# Fitting a nanobody to the helices of TomB

An exposed phenylalanine sits beside a run of acidic side chains on a helix of TomB, the Hha toxicity modulator of Escherichia coli O157:H7. Our binder, a 126-residue nanobody, meets this greasy and charged surface with its three binding loops, CDR1 to CDR3.

Target sequence: MDEYSPKRHDIAQLKFLCETLYHDCLANLEESNHGWVNDPTSAINLQLNELIEHIATFALNYKIKYNEDNKLIEQIDEYLDDTFMLFSSYGINMQDLQKWRKSGNRLFRCFVNATKENPASLSC

Starting nanobody: QVQLVETGGGLVQPGGSLRLSCTASGFRFYLYLMRWVRQAPGKGLEWLSGIGYSNKPLTYADSVKGRFTISRDNAKNTLYLQMNSLQPDDTAVYFCAATYWGNVRNPRDLSDVDYWGQGTQVTVSS

Predicted structure:
């Protein structure tokens, strides 16, 4: 398909936003070295919350607009849950980190598959 | 104006089932941690379960694990509680509760709830 597709554009935008969140989370983890920032008013936590809200809003609108790709949307939502749990707890929680890495890997595998195939056959 | 309205309560025989609904308005439902909470006669509030962005529940109180299922539909602004194998000890007023994700400190702690529903009565009696 050489023509513009609104659905393909929206998938690409979701992918970009989720990648941005992932890299922002990695940067935060590397800078902390010894523990988690658990102050919801900190500049880092406010930036993460704004991005999470943006992704959640976009994913909901995508589901309403196309009523397709429910597995991709479920993976995005699970990733958002794991991201929030990782950064809302006091101290380092290795189980939350492991869950976050696993859901992130699953999500980005879904996006890789989606960008290689017909969007109507999107699978995770 | 914020509203949380529970429906689906009533009288049921032991072993029976009920499905509660909680319909939200006046806030962006999909950005809130949703919880089910109950209060038995003469008792305090009991957290039952919570659910975040995904339709995967966080966990369940031991008293209802295996019998109750929490779910949500963000497009319909509705939270659900499927209650199976009901027993007389499940008799209570059931509330839904909402907390903006940025305000959550502990998903099982009720001190951070932003909005409460009015409650719906469930009575399990032969």
């Amino acid at each position: 398909m050489d023509e513009y597709s609104p659905k393909r554009h929206d998938i690409a935008q979701l992918k970009f936003l989720c990648e941005t969140l992932y890299h922002d989370c990695l940067a935060n983890l590397e800078e902390s070295n010894h523990g988690w920032v658990n102050d919801p008013t900190s500049a880092i936590n406010l930036q993460l919350n704004e991005l999470i809200e943006h992704i959640a809003t976009f994913a909901l609108n995508y589901k309403i607009k196309y009523n397709e790709d429910n597995k991709l949307i479920e993976q995005i939502d699970e990733y958002l849950d794991d991201t929030f749990m990782l950064f809302s707890s006091y101290g380092i929680n290795m189980q939350d980190l492991q869950k976050w890495r696993k859901s992130g890997n699953r999500l980005f595998r879904c996006f890789v598959n989606a960008t290689k195939e017909n969007p109507a056959s999107l699978s995770c | 104006q914020v509203q949380l309205v529970e429906t689906g309560g009533g009288l049921v025989q032991p072993g029976g089932s009920l499905r509660l609904s909680c319909t939200a308005s006046g806030f962006r439902f999909y950005l809130y941690l949703m919880r089910w909470v109950r209060q038995a006669p003469g008792k305090g509030l009991e957290w039952l379960s919570g659910i975040g962005y995904s339709n995967k529940p966080l966990t369940y109180a031991d008293s209802v694990k295996g019998r109750f299922t929490i779910s949500r539909d963000n497009a319909k602004n509705t939270l659900y509680l499927q209650m199976n194998s009901l027993q007389p000890d499940d008799t209570a007023v059931y509330f839904c509760a909402a907390t903006y994700w940025g305000n959550v400190r502990n998903p099982r702690d009720l001190s951070d709830v932003d909005y409460w529903g009015q409650g719906t009565q469930v009575t399990v009696s032969s």

Every structure and effect on binding here is computed, from a prediction model's assessment of the interface, rather than measured. Numbering runs sequentially along each chain, not by an antibody scheme.

Initially, CDR1 lies over target Glu53 and Thr57, CDR2 meets target Asp77, Glu78 and Asp81, and CDR3 covers that phenylalanine, Phe84. Each step mutates the parent sequence, meaning the best design so far.

## The far end of CDR3

Step 1. Would p.Arg108Pro be expected to raise or lower binding?

Result: Raise it, most likely, and Pro108 joins the parent sequence. Neither residue touches TomB steadily, but the pose shifts and binder Trp101 gains packing against target Asn49. Proline may act indirectly by restricting the loop's shape.

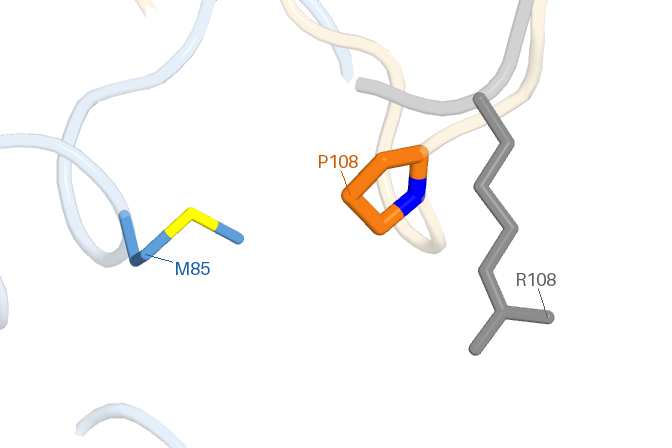
Here p.Arg108Pro appears near target Met85, with the old side chain gray, the new one orange and target residues blue. Only one of the repeated predictions is pictured each time, with dashes for its possible hydrogen bonds; the text goes by what most predictions agree on, which may be fewer bonds.

## The CDR2 turn

Step 2. Is p.Asn55Ser neutral for binding?

Result: No, it is predicted to be severely detrimental. The model finds no reliable pose, although Asn55 has no steady target contact to lose. The contacts leave this unexplained.

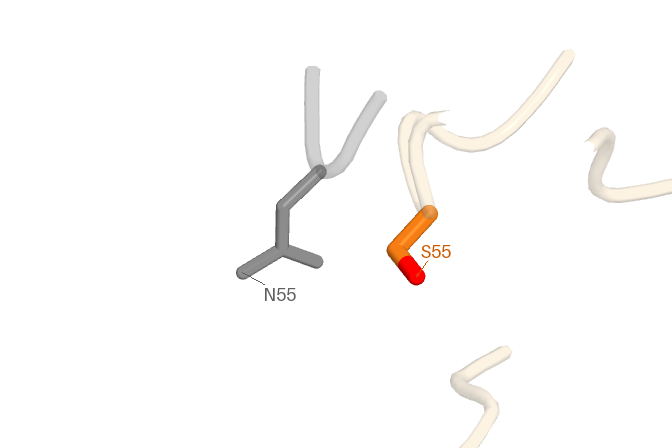
The p.Asn55Ser site has no target residue close enough to draw.

Step 3. Would p.Ser54Asn outcompete the parent sequence?

Result: No, it is predicted to lose badly. Ser54 rests against target Asp77 and hydrogen-bonds to target Asp81 through both backbone and side chain. Asparagine leaves the docking uncertain, perhaps because a larger residue cannot fit this arrangement.

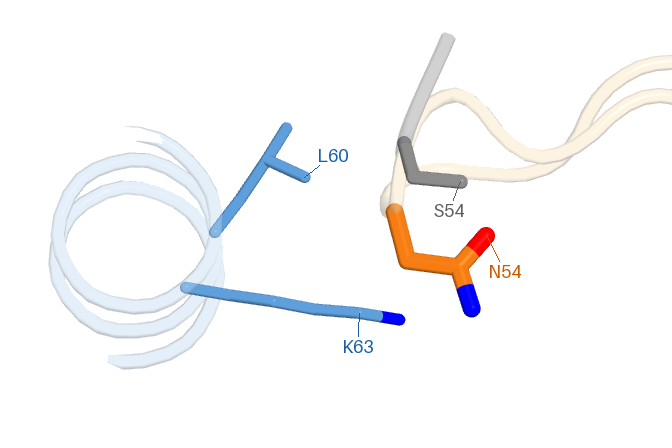
With the parent overlaid on the variant's pose, p.Ser54Asn appears with target Leu60 and Lys63.

## Along CDR3

Step 4. Before it goes on the order sheet, does p.Tyr100His hurt binding?

Result: Yes, predicted binding suffers greatly. Tyr100 hydrogen-bonds to target Asn49 and Glu53, whereas histidine only grazes Asn49. The shorter side chain probably cannot reach the acid.

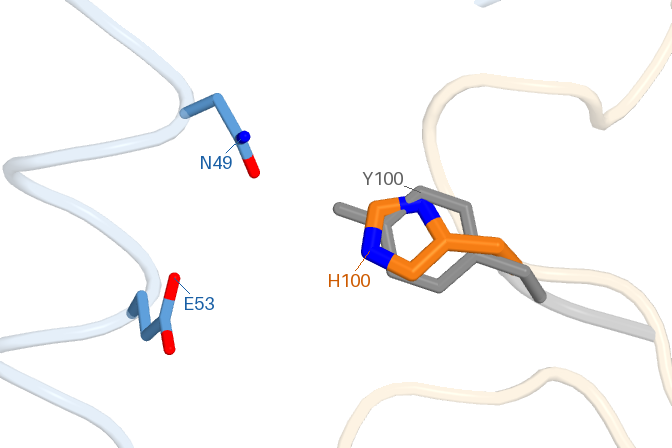
Target Asn49 and Glu53 are drawn with p.Tyr100His.

Step 5. What should we expect p.Asn106Arg to do to binding?

Result: Probably weaken it. Asn106 only brushes TomB, while arginine adds hydrogen bonds to target Ser89 and the Met85 backbone, plus a salt bridge to target Asp96. These gains do not explain the loss, though confining a long, flexible side chain may carry a cost.

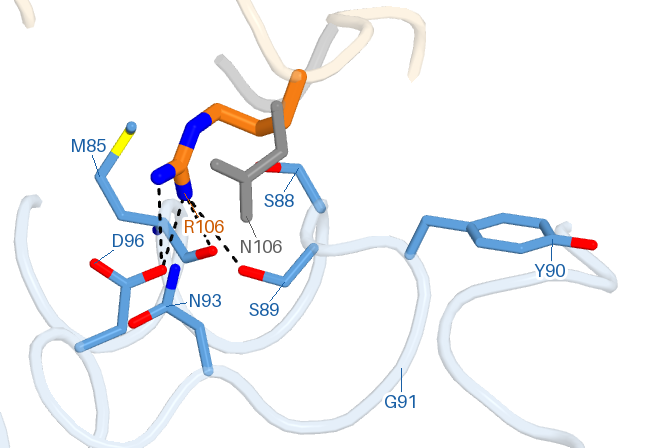
Target residues around p.Asn106Arg include Met85, Ser88, Ser89 and Asp96.

Step 6. Does p.Asn103Met make the binder less effective?

Result: Yes, in the prediction. Neither residue holds a steady contact, but binder Trp101 trades target Asn49 and Ile52 for Leu80, suggesting an unhelpful loop rearrangement.

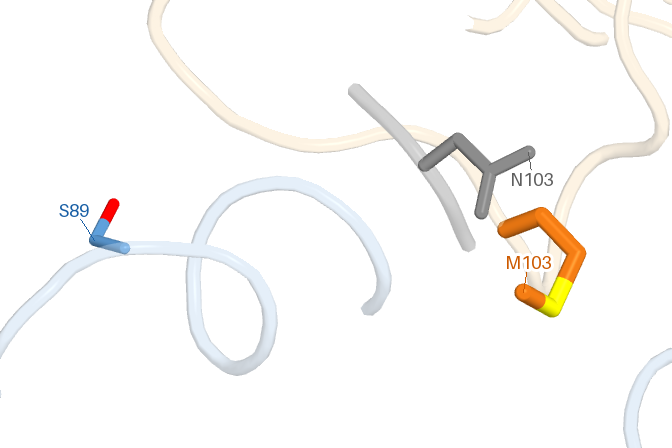
The p.Asn103Met site is shown with target Ser89.

Step 7. Should p.Asn106Val raise or lower binding?

Result: Lower it sharply, the model predicts. Asparagine's light contacts give way to an unsettled pose. Since arginine also loses here, asparagine may support a loop shape that neither replacement preserves.

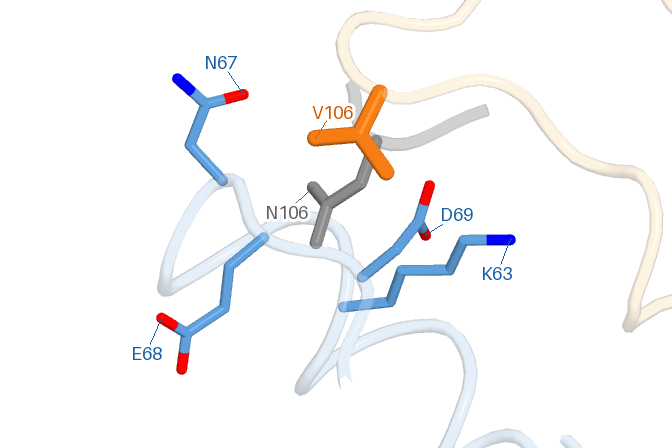
With the parent overlaid on the variant's pose, p.Asn106Val appears with target Lys63, Asn67, Glu68 and Asp69.

## Charges in CDR1 and CDR2

Step 8. Is the pair p.Arg28His and p.Lys56Asn neutral?

Result: No, it is computed to be highly detrimental, with no dependable docking. In the parent, Arg28 forms a salt bridge with target Glu53 and Lys56 skims target Glu78. Removing positive charge near these acids may hurt, but neither mutation is tested alone.

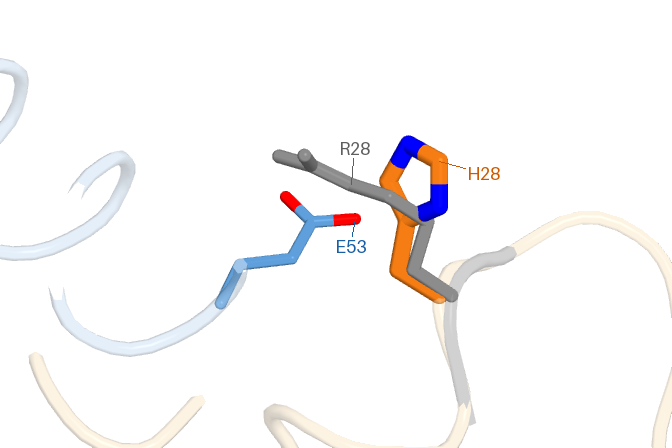
With the parent overlaid on the variant's pose, p.Arg28His appears with target Glu53.

## The CDR3 tip

Step 9. Would p.Val104Ser outcompete the parent sequence?

Result: Plausibly not; the predictions look evenly matched. Valine grazes target Ser88, while serine settles against target Phe84, as do binder Leu33 and Leu58. A tie leaves the parent sequence unchanged.

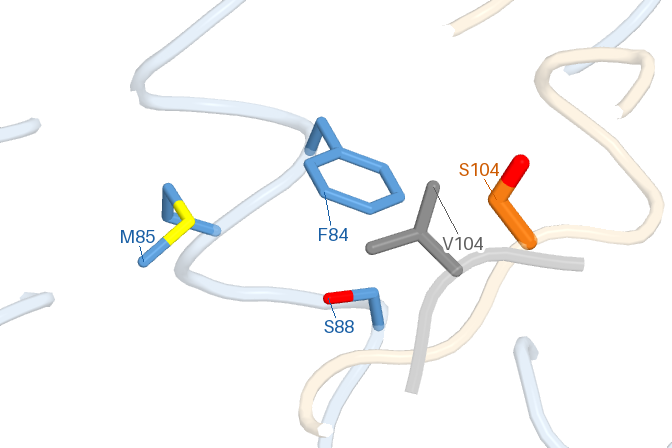
Target Phe84, Met85 and Ser88 are drawn with p.Val104Ser.

Step 10. Would ordering p.Trp101His with p.Gly102Leu cost us binding?

Result: No, the pair is predicted to be essentially neutral. In a shifted pose, histidine keeps tryptophan's contacts with target Asn49, Ile52 and Phe84 but exchanges Phe87 for Glu53. Leucine reaches target Pro40, Leu46 and Asn49, where glycine has no steady contact, possibly compensating for the smaller ring.

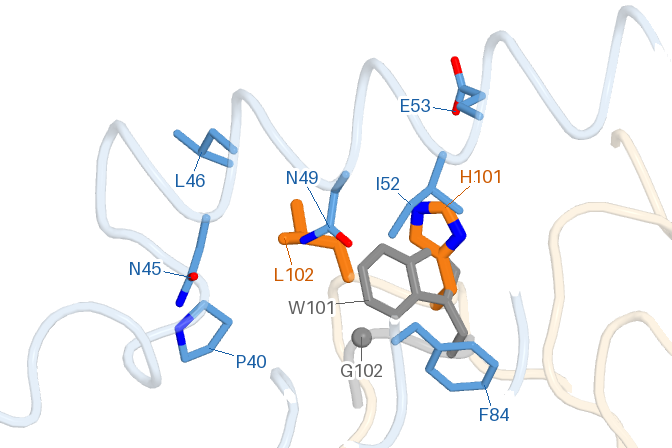
Both p.Trp101His and p.Gly102Leu appear among target residues including Pro40, Leu46, Asn49, Ile52 and Phe84.

Step 11. What, if anything, should p.Arg105Tyr do to predicted binding?

Result: Probably nothing. Either side chain lies against target Tyr90, so this contact apparently needs no charge. New hydrogen bonds from the binder's Val104 backbone to target Ser89 bring no evident advantage.

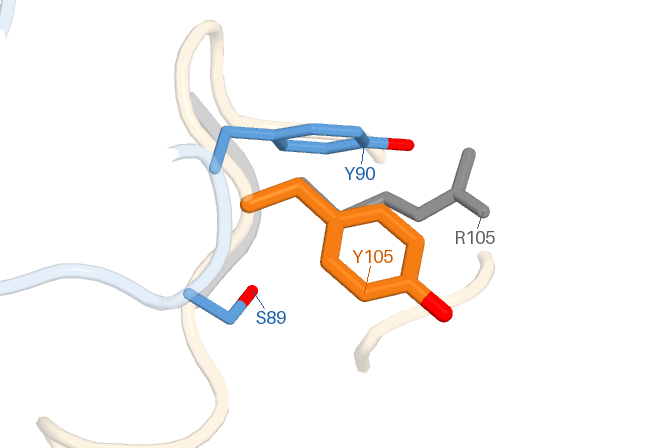
The p.Arg105Tyr site is shown with target Ser89 and Tyr90.

Step 12. Do p.Val104Gly and p.Pro108Asp make the binder less effective?

Result: No, it is modelled as equally effective. Glycine, like valine, only skims TomB, and position 108 still lacks a steady contact. Binder Arg105 gains hydrogen bonds to target Ser88 while binder Trp101 leaves target Asn49, perhaps an even trade.

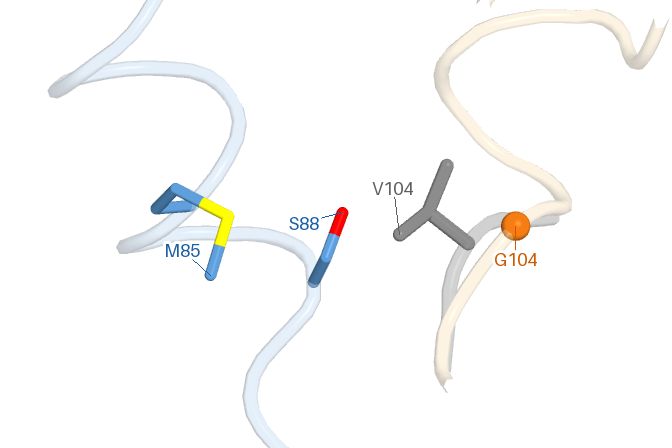
Target Met85 and Ser88 are drawn with p.Val104Gly.

## Around target Phe84

Step 13. Would p.Tyr53Phe with p.Val104Ala be expected to raise or lower binding?

Result: Raise it, most likely, and both enter the parent sequence. Phe53 gives up tyrosine's hydrogen bonds to the target backbone at Ala56 and Leu60, keeps its own backbone bond to target Asp81, and packs against target Ile52, Ala56 and Leu80. Ala104 and binder Leu33 now rest on target Phe84, which binder residues 53 and 101 leave. Better nonpolar fit is plausible, but neither mutation can take sole credit.

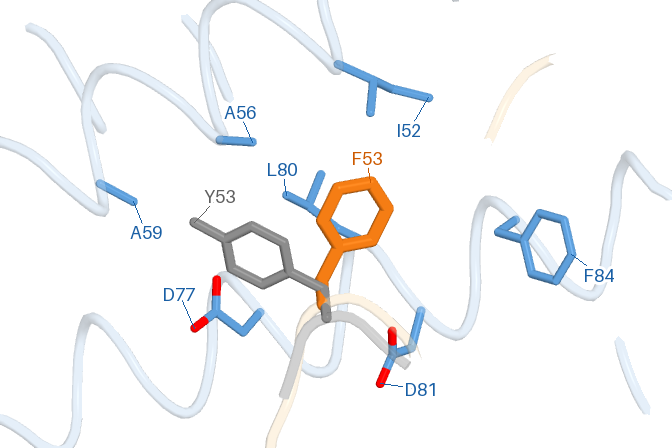
Target residues around p.Tyr53Phe include Ile52, Ala56, Asp77, Leu80, Asp81 and Phe84.

Step 14. Are p.Arg28Ala and p.Leu33Val neutral together?

Result: Yes, by prediction. Alanine drops the salt bridge to target Glu53, while valine keeps leucine's contact with target Phe84 and binder Leu58 joins it. The bridge seems dispensable in this setting.

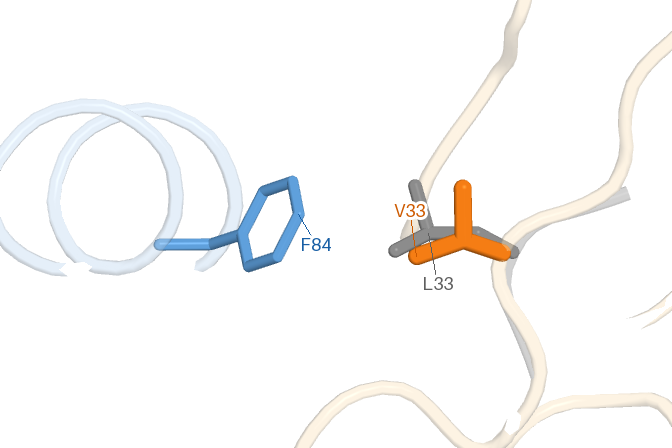
The p.Leu33Val site is shown with target Phe84.

## Around target Glu53

Step 15. Would a variant with p.Leu31Lys and p.Arg105Tyr outcompete the parent sequence?

Result: No, it is expected to lose. Lys31 adds a salt bridge to target Glu53, where leucine simply packs, but binder Arg28 loses its own, and binder Tyr30 stops packing against target Ala56 and Thr57. Position 105 moves from grazing target Ser88 to resting on Pro40. Its neutral change in step 11 casts suspicion on lysine, though that parent differs.

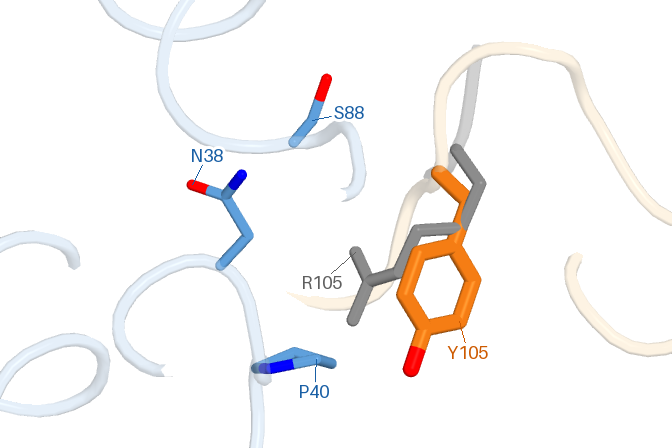
Target Asn38, Pro40 and Ser88 are drawn with p.Arg105Tyr.

Step 16. Before we order p.Tyr100Arg, does it hurt binding?

Result: No, it is computed to be essentially neutral. A salt bridge replaces tyrosine's hydrogen bond to target Glu53, while binder Arg28 loses its bridge. Together with histidine's result, this suggests that reaching the acid matters more than having a ring.

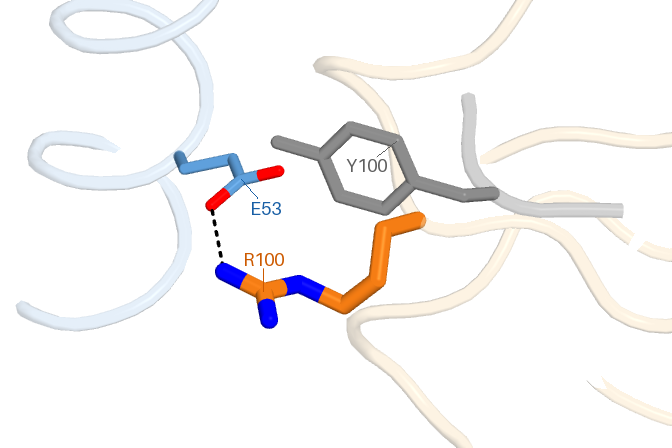
The p.Tyr100Arg site is shown with target Glu53.

## The CDR1 and CDR2 surface

Step 17. What would you expect p.Leu33Ile and p.Leu58Phe to do to binding?

Result: Probably nothing. Isoleucine keeps the contact with target Phe84, and Phe58 adds that ring to leucine's existing contact with target Met85. This patch appears to accept several nonpolar shapes.

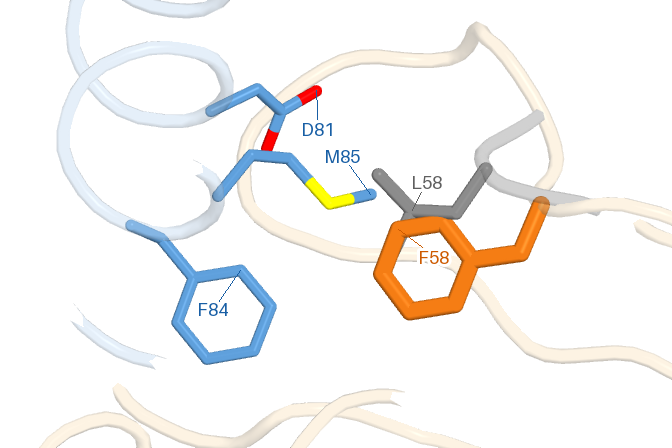
Target Asp81, Phe84 and Met85 are drawn with p.Leu58Phe.

Step 18. Does p.Tyr30Asn make the binder less effective?

Result: No, it is predicted to be slightly more effective, and Asn30 joins the parent sequence. It keeps target Leu60 but gives up tyrosine's contacts with target Ala56 and Thr57. Binder framework residue Asn74 now reaches Leu60, perhaps because the smaller side chain makes room.

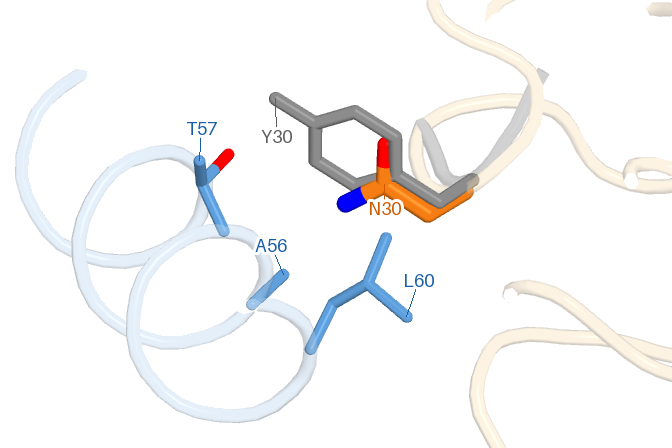
The p.Tyr30Asn site is shown with target Ala56, Thr57 and Leu60.

Step 19. Should p.Ser54Glu raise or lower binding?

Result: Lower it greatly, the model predicts, and no trustworthy pose emerges. Serine sits among target Asp77, Glu78 and Asp81. As with asparagine, size is a likely problem, here probably compounded by charge repulsion.

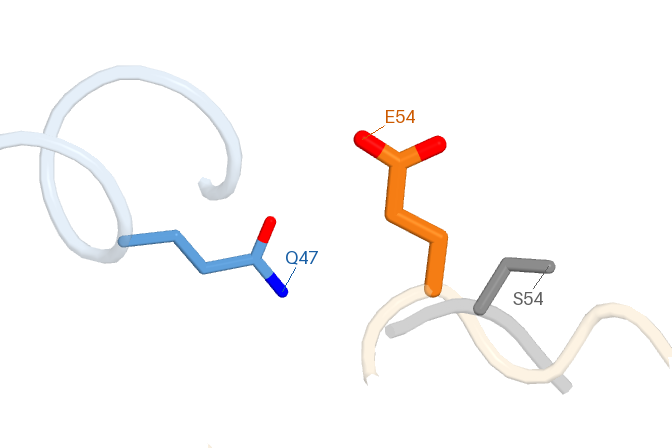
With the parent overlaid on the variant's pose, p.Ser54Glu appears with target Gln47.

## The whole interface

The best design carries p.Tyr30Asn, p.Tyr53Phe, p.Val104Ala and p.Arg108Pro. Its interface is confidently modelled, and its predicted binding is far better than the starting nanobody's.

Final sequence: QVQLVETGGGLVQPGGSLRLSCTASGFRFNLYLMRWVRQAPGKGLEWLSGIGFSNKPLTYADSVKGRFTISRDNAKNTLYLQMNSLQPDDTAVYFCAATYWGNARNPPDLSDVDYWGQGTQVTVSS

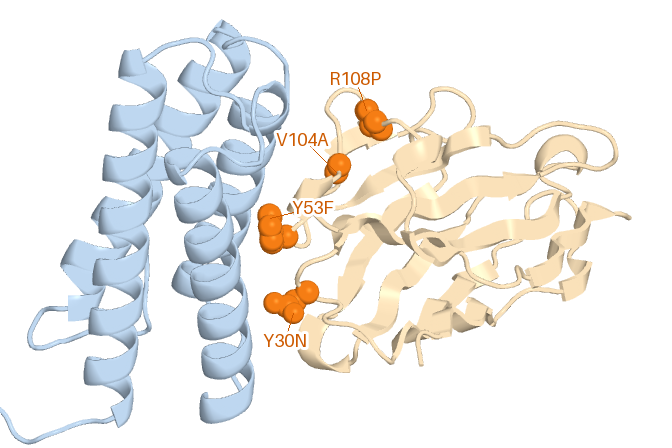
The final complex shows TomB in pale blue and the nanobody in pale orange, with side chains that differ from the start as orange spheres.

In the binder's CDR2, the predictions favor a small serine at 54, bonded to target Asp81, and an aromatic ring at 53 against target Ile52, Ala56 and Leu80. In CDR3, they favor a long hydrogen-bond donor at 100, tyrosine or arginine, that reaches target Glu53, with a ring at 101 against target Asn49 and Ile52.

Around target Phe84 and Met85, the models accept varied nonpolar residues at binder positions 33 and 58 and small ones at 104. They prefer proline to arginine at 108 and, slightly, asparagine to tyrosine at 30. They disfavor enlarging Ser54, putting histidine at 100, and the tested replacements of binder Asn55, Asn103 and Asn106, even though those asparagines hardly touch TomB.